Target: Cupin domain-containing protein from Spirochaetaceae, possibly one domain of a longer protein: MVRLEEIIKRYSLVPLEKEGGYFSFLSAFGNDAGCIFYLITKNSFSSLHALENDEIWFFLEGGNAEQVIYENGERSVRVLGKDSRFSLVRKNCFQATRLLDGDYALFSTVMSPRYKDSDYITPSSLFLLSHPEAEELL

Starting binder, a nanobody numbered sequentially along the chain: QVQLVESGGGLVRTGGSLRLSCAASGSFVNILSTKWYRQAPGLQREWIATIFKDGRTRYASSVEGRFTGSRENEETVYLYLNNLEPEDTAVYYCEVLTARDSEVYWGQGTQVTVSS

Predicted structure:
Amino acid sequence: MVRLEEIIKRYSLVPLEKEGGYFSFLSAFGNDAGCIFYLITKNSFSSLHALENDEIWFFLEGGNAEQVIYENGERSVRVLGKDSRFSLVRKNCFQATRLLDGDYALFSTVMSPRYKDSDYITPSSLFLLSHPEAEELL
Amino acid sequence: QVQLVESGGGLVRTGGSLRLSCAASGSFVNILSTKWYRQAPGLQREWIATIFKDGRTRYASSVEGRFTGSRENEETVYLYLNNLEPEDTAVYYCEVLTARDSEVYWGQGTQVTVSS
Repeated sequence: MVRLEEIIKRYSLVPLEKEGGYFSFLSAFGNDAGCIFYLITKNSFSSLHALENDEIWFFLEGGNAEQVIYENGERSVRVLGKDSRFSLVRKNCFQATRLLDGDYALFSTVMSPRYKDSDYITPSSLFLLSHPEAEELL
Repeated sequence: QVQLVESGGGLVRTGGSLRLSCAASGSFVNILSTKWYRQAPGLQREWIATIFKDGRTRYASSVEGRFTGSRENEETVYLYLNNLEPEDTAVYYCEVLTARDSEVYWGQGTQVTVSS
């Protein structure tokens, strides 16, 4: 599919190593906020992780995506797509986002403060024992 | 409205096979994914397989190579259980995610019992 390759080139997207997917930094703003383009594909997605700051997701284009969120020990699911474009994921809540149909889904995400590598939290062995169904999201 | 019915469970001997069915009904159904879970008495529910709308599949390590999922059509997904062992004994559930916001549907489950 030439179209996916064209989107990656058009927005200067590069692979995001730990999480998966592709990203491009768009801008800093305010005191310490920032936003990015973020793209998932059939084979590369936002693997299960948490962040030390809140993250806003805006769906821009592409296929539908499943977003799984663990908040206060409870799993919930959101569909992001043309009919539901917004999601707020609270800090320290484990999340994963993956493509349900189509060839890609493009988002913009916003954080304040903007992302630093020290903000990235991988699930512990204890978390995974408490949520064995989360294996799918790794 | 979507209604889910799991079927195909039963009693089989070790090494046997079963085909489970997850059937969604309604004049309109836009299913984005179907997931299979199982739960044995006293244990936590375990994810075992995902079948996406586009036909992609994923499996838990505990069943990969033995279980195969496939989408028959927009309303029906099968899960083929092969080389069954007593530890596969559980109630098997399907979970369907539709295109409407955050709508997840569950069936009532189908019992699989594997004897020695």

Every structure and every outcome below is computed, a forecast of how good the interface looks, and no experiment stands behind any of it.

## Variant 1: Ile31Val

The mutation trims a hydrophobic side chain in CDR1. In the starting design, Ile31 has no steady contact with the target.

Predicted binding is essentially unchanged, and the starting design remains the running best. Val31 touches nothing steadily either. Elsewhere, Ser61 loses both its backbone and its side-chain hydrogen bond to the target's Glu135. Swapping one small hydrophobic residue for another away from the target probably changes little.

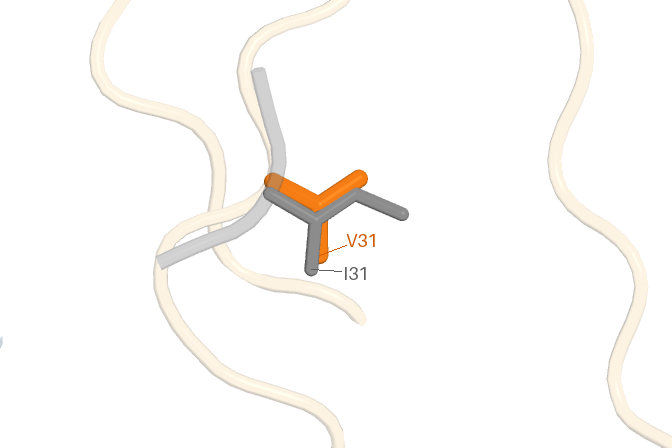
Close-up of Ile31Val, with the old side chain in gray and the new one in orange; target residues would be blue, but none is close enough to be drawn. The close-ups each come from a single predicted structure, whose polar contacts are dashed; a bond that most other predictions lack is treated as absent in the text.

## Variant 2: Phe28Gly

This mutation, also in CDR1, removes a whole aromatic side chain. Phe28 makes no steady contact with the target.

The variant scores above the starting design and becomes the running best, so Gly28 is carried forward. Gly28 touches nothing itself, and the changes around it are mixed. Ser33 gains a hydrogen bond to the target's Glu66, Tyr37 now packs against Glu133, and Asp54 against Asp101. In exchange, Leu32 leaves Asn64, Lys35 loses its salt bridge with Glu136, and Ser61 loses its backbone hydrogen bond to Glu135. These contacts don't clearly explain the gain.

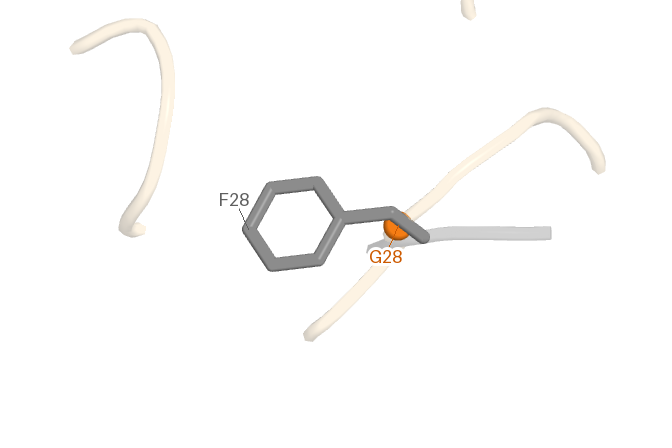
Close-up of Phe28Gly, with the old binder laid onto the new pose; no target residue is close enough to be drawn.

## Variant 3: Phe52Leu and Asp54Gly

Both mutations fall in CDR2. Phe52 lies against the target's Arg98 and Leu100, while Asp54 packs against Asp101.

Together they are predicted to weaken binding by a large margin, and the running best stands. Leu52 keeps Arg98 but loses Leu100. Gly54 forms a backbone-to-backbone hydrogen bond with Leu100, and Lys35 regains its salt bridge with Glu136, yet Ser33 loses Glu66 and Arg56 loses its hydrogen bond to the backbone of Leu99. The smaller, non-aromatic Leu52 probably covers less of the target's surface, though the pair can't be separated here.

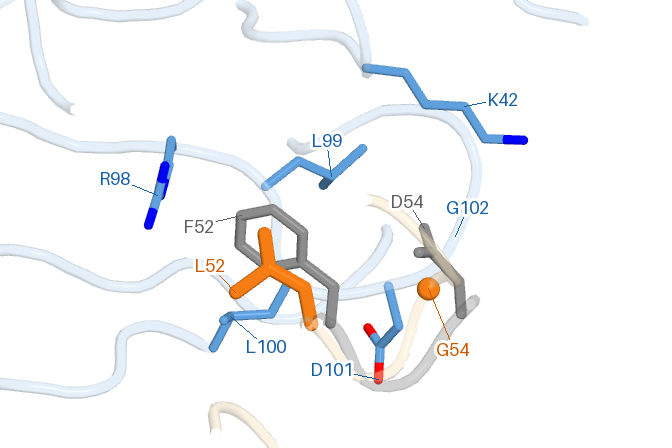
Close-up of Phe52Leu and Asp54Gly, with target residues Lys42, Arg98, Leu99, Leu100, Asp101 and Gly102.

## Variant 4: Leu97Tyr

A single mutation in CDR3. Leu97 nestles among four target residues: Glu66, Val77, Val79 and Leu100.

Predicted affinity is far lower, and Leu97 stays. The model no longer places the binder with any confidence, so there are no new contacts to read. Because the mutation is alone, the drop belongs to it. A likely reason is that tyrosine is bulkier and more polar than the leucine it replaces in a largely hydrophobic setting.

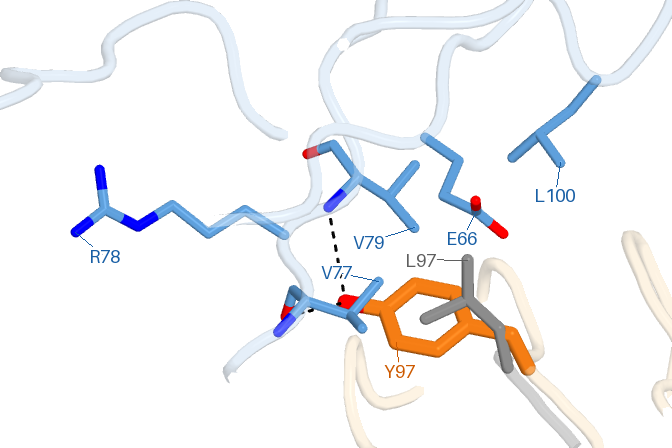
Close-up of Leu97Tyr, with target residues Glu66, Val77, Arg78, Val79 and Leu100.

## Variant 5: Lys53Arg and Ser102Leu

Lys53, in CDR2, packs against the target's Asp101 and forms a salt bridge with it. Ser102, in CDR3, packs on Val79.

The variant scores below the running best, which is kept. Arg53 reproduces both of the lysine's contacts, as expected when one positive charge replaces another. Leu102 keeps Val79 and adds Asp83. Meanwhile Ser33 loses its hydrogen bond to Glu66, and Leu97 no longer packs there. A hydrophobic leucine beside a charged aspartate may be a poor match, but the two mutations weren't tried apart.

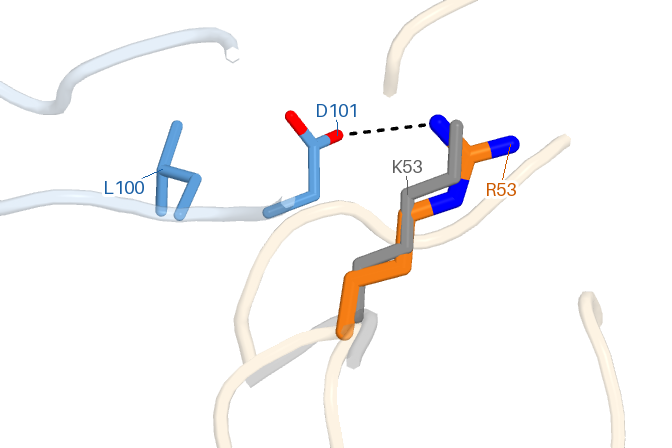
Close-up of Lys53Arg, with target residues Leu100 and Asp101.

## Variant 6: Phe52Tyr and Val104Ala

Phe52 again packs on the target's Arg98 and Leu100. Val104, at the end of CDR3, packs on Val77.

The pair is predicted to strengthen binding by a large margin. It becomes the running best, and both Tyr52 and Ala104 are carried forward. Their own contacts shrink: Tyr52 keeps only Leu100, and Ala104 just grazes Val77. The gains lie elsewhere. Lys35 packs on Glu136 and restores its salt bridge there, while no longer crowding the like-charged Arg98; Leu32 returns to Asn64 but leaves Val79, and Ser33 loses Glu66. Better-placed charge at Lys35 may account for part of the improvement, though neither mutation can claim it alone.

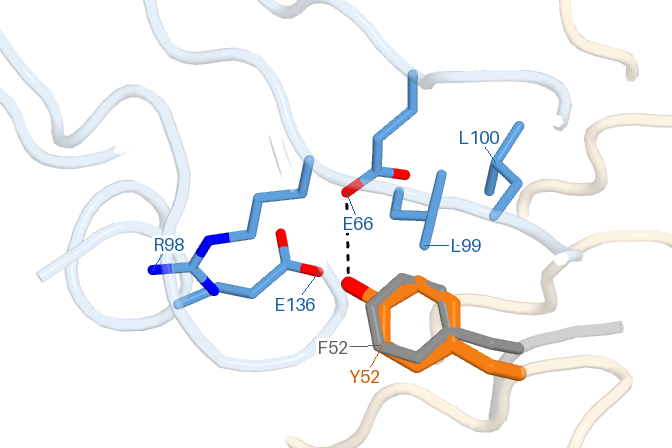
Close-up of Phe52Tyr, with target residues Glu66, Arg98, Leu99, Leu100 and Glu136.

## Variant 7: Ser33Ala

In the running best, Ser33 of CDR1 has only slight contact with the target's Glu66 and Leu100. The mutation removes its hydroxyl group.

Predicted binding holds level, and the running best keeps Ser33. Ala33 still grazes Leu100. Arg56 gains a hydrogen bond to the backbone of Leu100 but moves near the like-charged Lys42; Ser61 gains a side-chain hydrogen bond to Glu135, while Ser102 loses a backbone-to-backbone one with Val79. With so little contact to lose, the hydroxyl is probably dispensable.

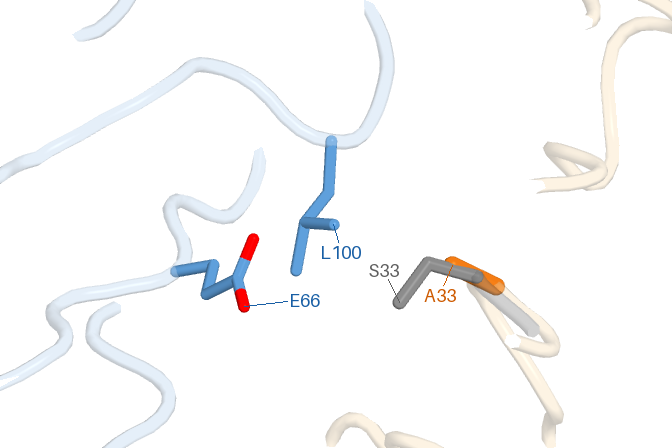
Close-up of Ser33Ala, with target residues Glu66 and Leu100.

## Variant 8: Leu32Glu and Tyr52Met

Leu32, in CDR1, packs on the target's Asn64 and Leu100. Tyr52 shares Leu100 with it from CDR2.

The two mutations are predicted to destabilize the complex severely, so neither is kept. The model offers no trustworthy placement, and the fate of each contact is unknown. Putting a negative charge where leucine met Leu100 is a plausible cause, but the loss of the aromatic ring at 52 could matter as much.

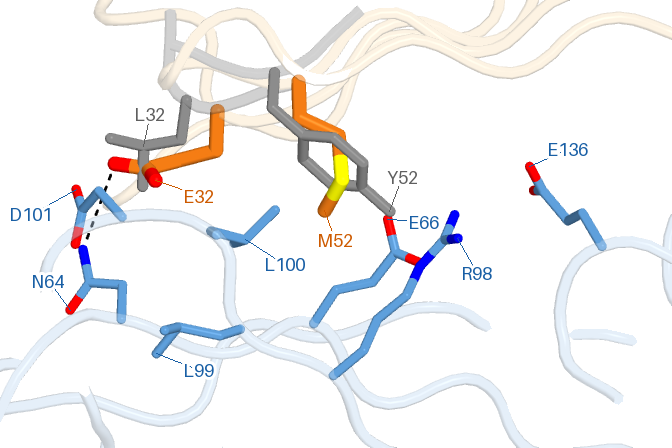
Close-up of Leu32Glu and Tyr52Met, with target residues Asn64, Glu66, Arg98, Leu99, Leu100, Asp101 and Glu136.

## Variant 9: Leu32Glu, Tyr52Ile and Glu103Ile

Leu32 and Tyr52 start from the same contacts as before: Asn64 and Leu100 for the first, Leu100 for the second. Glu103, in CDR3, only brushes the target's Val77.

Predicted affinity is much lower, and the running best is unchanged. This time there is a pose to inspect. Glu32 hydrogen-bonds to Asn64 and still packs on Leu100, but sits near Asp101, another negative charge. Ile52 keeps Leu100, and Ile103 brushes Val77 as Glu103 did. Ser33, Lys53 and Arg56 gain polar contacts with Glu66, Asp101 and the backbone of Lys42, while Gln44 leaves Pro132, Trp47 leaves Glu135, and Asp54 loses its salt bridge with Lys42. Repulsion between Glu32 and Asp101 probably contributes.

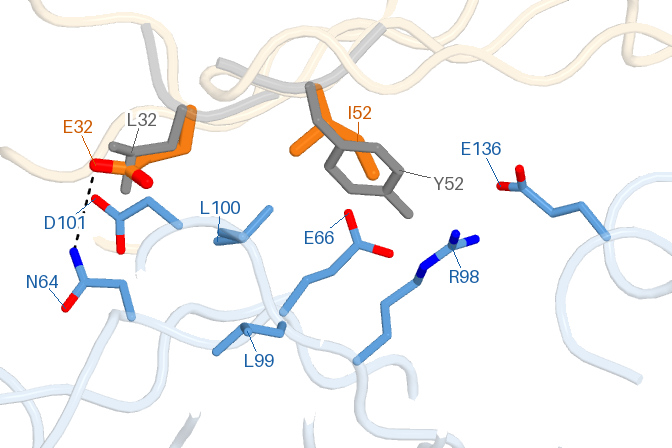
Close-up of Leu32Glu and Tyr52Ile, with target residues Asn64, Glu66, Arg98, Leu99, Leu100, Asp101 and Glu136.

## Variant 10: Lys35Asn and Ser102Tyr

Lys35, in CDR1, forms salt bridges with the target's Glu66 and Glu136 and packs against the latter. Ser102 shares a backbone-to-backbone hydrogen bond with Val79.

The variant scores far below the running best, and both original residues stay. No reliable pose emerges. Asparagine carries no charge, so it cannot replace the lysine's salt bridges with two glutamates; that is a likely part of the loss, alongside whatever the much larger Tyr102 does.

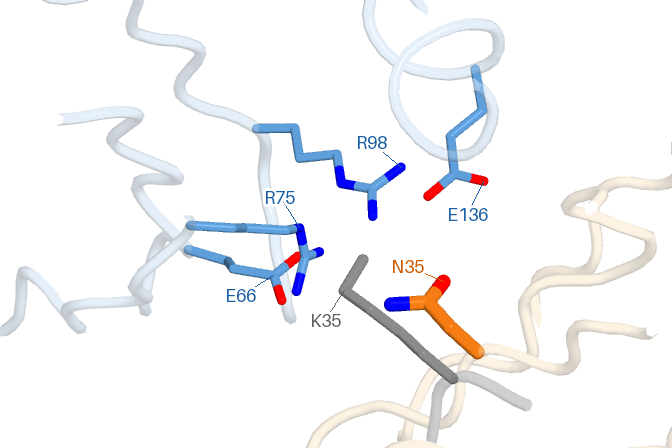
Close-up of Lys35Asn, with target residues Glu66, Arg75, Arg98 and Glu136.

## Variant 11: Ser33Arg and Tyr52His

Ser33 lightly touches the target's Glu66 and Leu100, and Tyr52 packs on Leu100.

Despite some attractive new contacts, predicted binding is greatly reduced and the running best holds. Arg33 forms a salt bridge with Glu66 and packs on Leu100, but also lies close to the like-charged Arg75. His52 merely grazes Leu99 and Leu100. Gln44 gains a hydrogen bond to the backbone of Leu129 and Arg58 a salt bridge with Glu136, whereas Leu32 leaves Asn64, Tyr37 loses its hydrogen bond to Arg75, and Trp47 leaves Glu135. The new salt bridge apparently doesn't make up for the weaker packing at 52 and the losses around it.

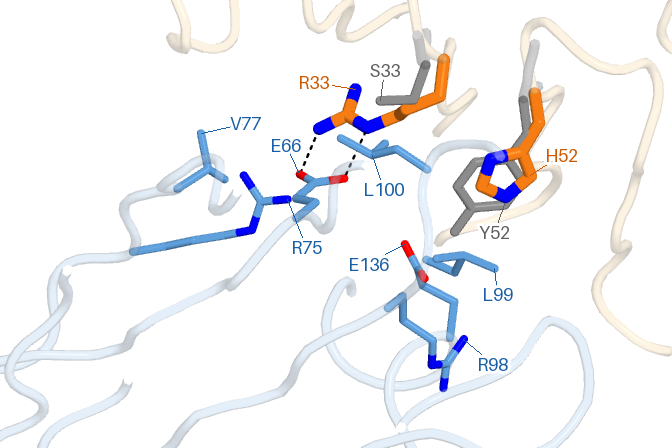
Close-up of Ser33Arg and Tyr52His, with target residues Glu66, Arg75, Val77, Arg98, Leu99, Leu100 and Glu136.

## Variant 12: Leu32Val and Ser33Thr

These neighbors in CDR1 both change modestly. Leu32 packs on the target's Asn64 and Leu100; Ser33 touches Glu66 and Leu100 only lightly.

The predicted loss is nonetheless large, and neither mutation is carried forward. Val32 keeps Leu100 but loses Asn64, while Thr33 has the same light contacts as serine. Asp54 loses its salt bridge with Lys42, and the backbone hydrogen bonds from Ser61 to Glu135 and from Ser102 to Val79 disappear. The shorter valine probably fills the space less well, although that alone may not explain so big a drop.

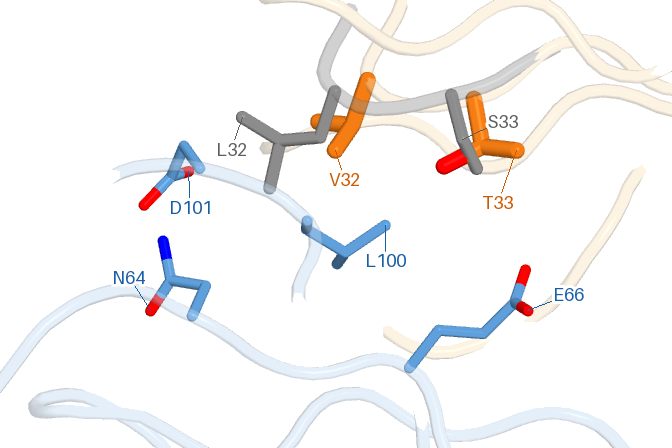
Close-up of Leu32Val and Ser33Thr, with target residues Asn64, Glu66, Leu100 and Asp101.

## Variant 13: Val29Ala, Ser33Ala and Glu103Tyr

Val29, in CDR1, has no steady contact with the target. Ser33 grazes Glu66 and Leu100, and Glu103 brushes Val77.

The trio is predicted to stabilize the complex, scoring above the running best and replacing it; all three mutations are carried forward. Ala29 and Tyr103 touch nothing steadily, and Ala33 grazes Leu100. Arg56 gains a hydrogen bond to the backbone of Leu100 but nears Lys42, and Ser61 gains a side-chain hydrogen bond to Glu135. Thr50 loses its hydrogen bond to Glu136, and Leu97 leaves Val77 and Val79. Ser33Ala alone made no difference earlier, so the gain seems to need one or both of its companions; the contacts don't show how.

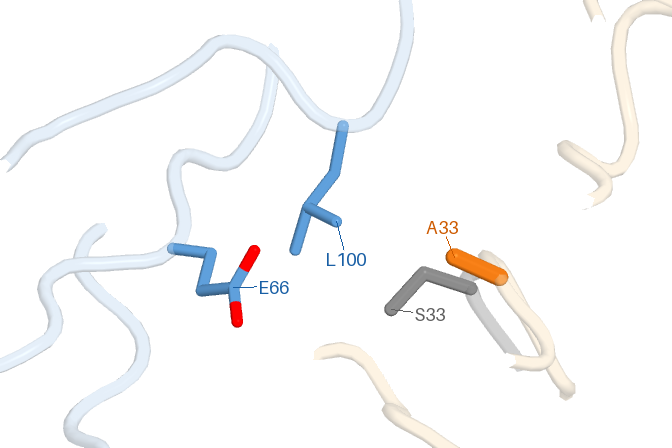
Close-up of Ser33Ala, with target residues Glu66 and Leu100.

## Variant 14: Lys35His, Tyr52Asp and Arg100Met

Lys35 bridges the target's Glu66 and Glu136, with Arg75 nearby as a like charge. Tyr52 packs on Leu100, and Arg100, in CDR3, packs on Asp83.

Predicted affinity falls steeply, and the running best is retained. The pose is too uncertain to interpret. All three mutations remove something that suited its neighbor: a dependable positive charge facing two glutamates, an aromatic ring on a leucine, and a positive charge beside an aspartate. Their shares of the loss can't be told apart.

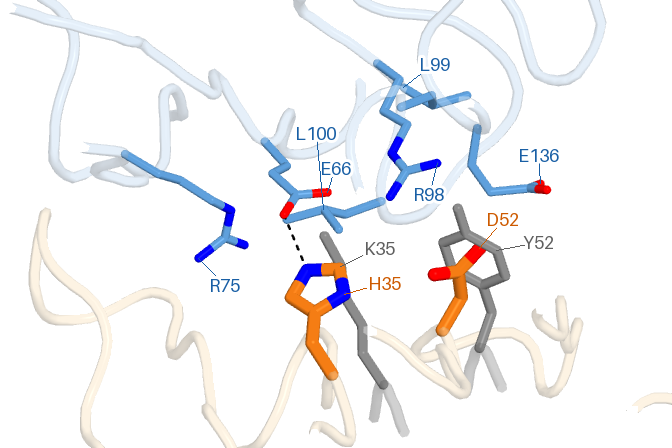
Close-up of Lys35His and Tyr52Asp, with target residues Glu66, Arg75, Arg98, Leu99, Leu100 and Glu136.

## Variant 15: Asp54Tyr and Ala99Thr

Asp54 lightly touches the target's Lys42 and Leu100. Ala99, in CDR3, has similarly light contact with Asn64, Val79 and Asp83.

The variant is predicted to bind less well, and both residues revert. Tyr54 has no steady contact, while Thr99 repeats the alanine's light touches. Arg56 moves away from Lys42 but toward Arg98, losing its hydrogen bond to the backbone of Leu100, and Gln44 loses one to the backbone of Ser130. Removing the negative charge near Lys42 may hurt, but the pairing leaves that open.

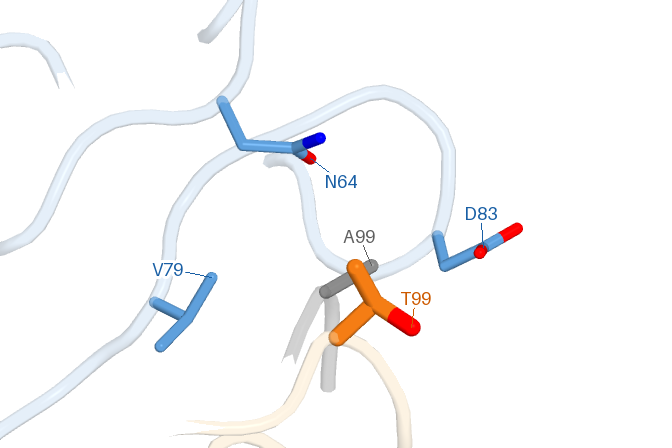
Close-up of Ala99Thr, with target residues Asn64, Val79 and Asp83.

## Variant 16: Thr50Glu and Arg56Val

Thr50, in CDR2, grazes the target's Glu136. Arg56 packs on Lys42 and hydrogen-bonds to the backbone of Leu99 and Leu100.

Together the mutations are predicted to weaken binding drastically, and the running best stays in place. No dependable pose remains. Valine's side chain cannot form the hydrogen bonds that arginine made, and Glu50 would bring a negative charge toward Glu136. Either could be responsible.

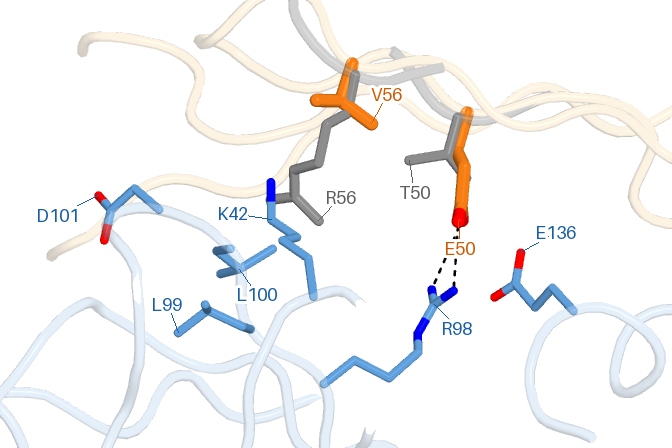
Close-up of Thr50Glu and Arg56Val, with target residues Lys42, Arg98, Leu99, Leu100, Asp101 and Glu136.

## The overall best

The best design is variant 13, which carries Phe28Gly, Val29Ala, Ser33Ala, Phe52Tyr, Glu103Tyr and Val104Ala. Its predicted interface is confident, and it scores far above the starting design.

Final binder: QVQLVESGGGLVRTGGSLRLSCAASGSGANILATKWYRQAPGLQREWIATIYKDGRTRYASSVEGRFTGSRENEETVYLYLNNLEPEDTAVYYCEVLTARDSYAYWGQGTQVTVSS

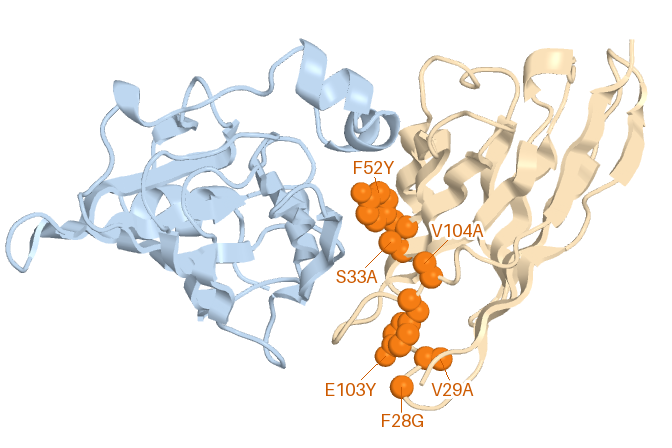
The whole final complex, with the target in pale blue, the binder in pale orange, and the side chains that differ from the start shown as orange spheres.

## What this target wants from a binder

The predictions favor a hydrophobic center ringed by matched charges. Leu97 gives the clearest lesson: it packs on Glu66 and Leu100, and tyrosine there, tested alone, costs a great deal. Leucine also looks best at 32, against Asn64, Leu100 and Asp101; glutamate and valine appear only in variants that fall far behind, always with companions. At 52, an aromatic residue that packs on Leu100 is favored. Tyrosine arrived with a large gain shared with Val104Ala, while leucine, methionine, isoleucine, histidine and aspartate all came in much weaker combinations.

Around that center, position 35 appears to need lysine's positive charge for Glu66 and Glu136, and position 56 an arginine that can reach the backbone of Leu99 and Leu100. Both lessons rest on combined mutations. Position 33 tolerates a small residue, and the added salt bridge from arginine came with a large loss. Serine at 102 is safer than leucine or tyrosine, on similarly shared evidence.

Residues away from the target matter too: Phe28Gly helps on its own without touching it. Above all, the predictions advise against judging a mutation by its new contacts alone, and against placing negative charge near Asp101 or Glu136.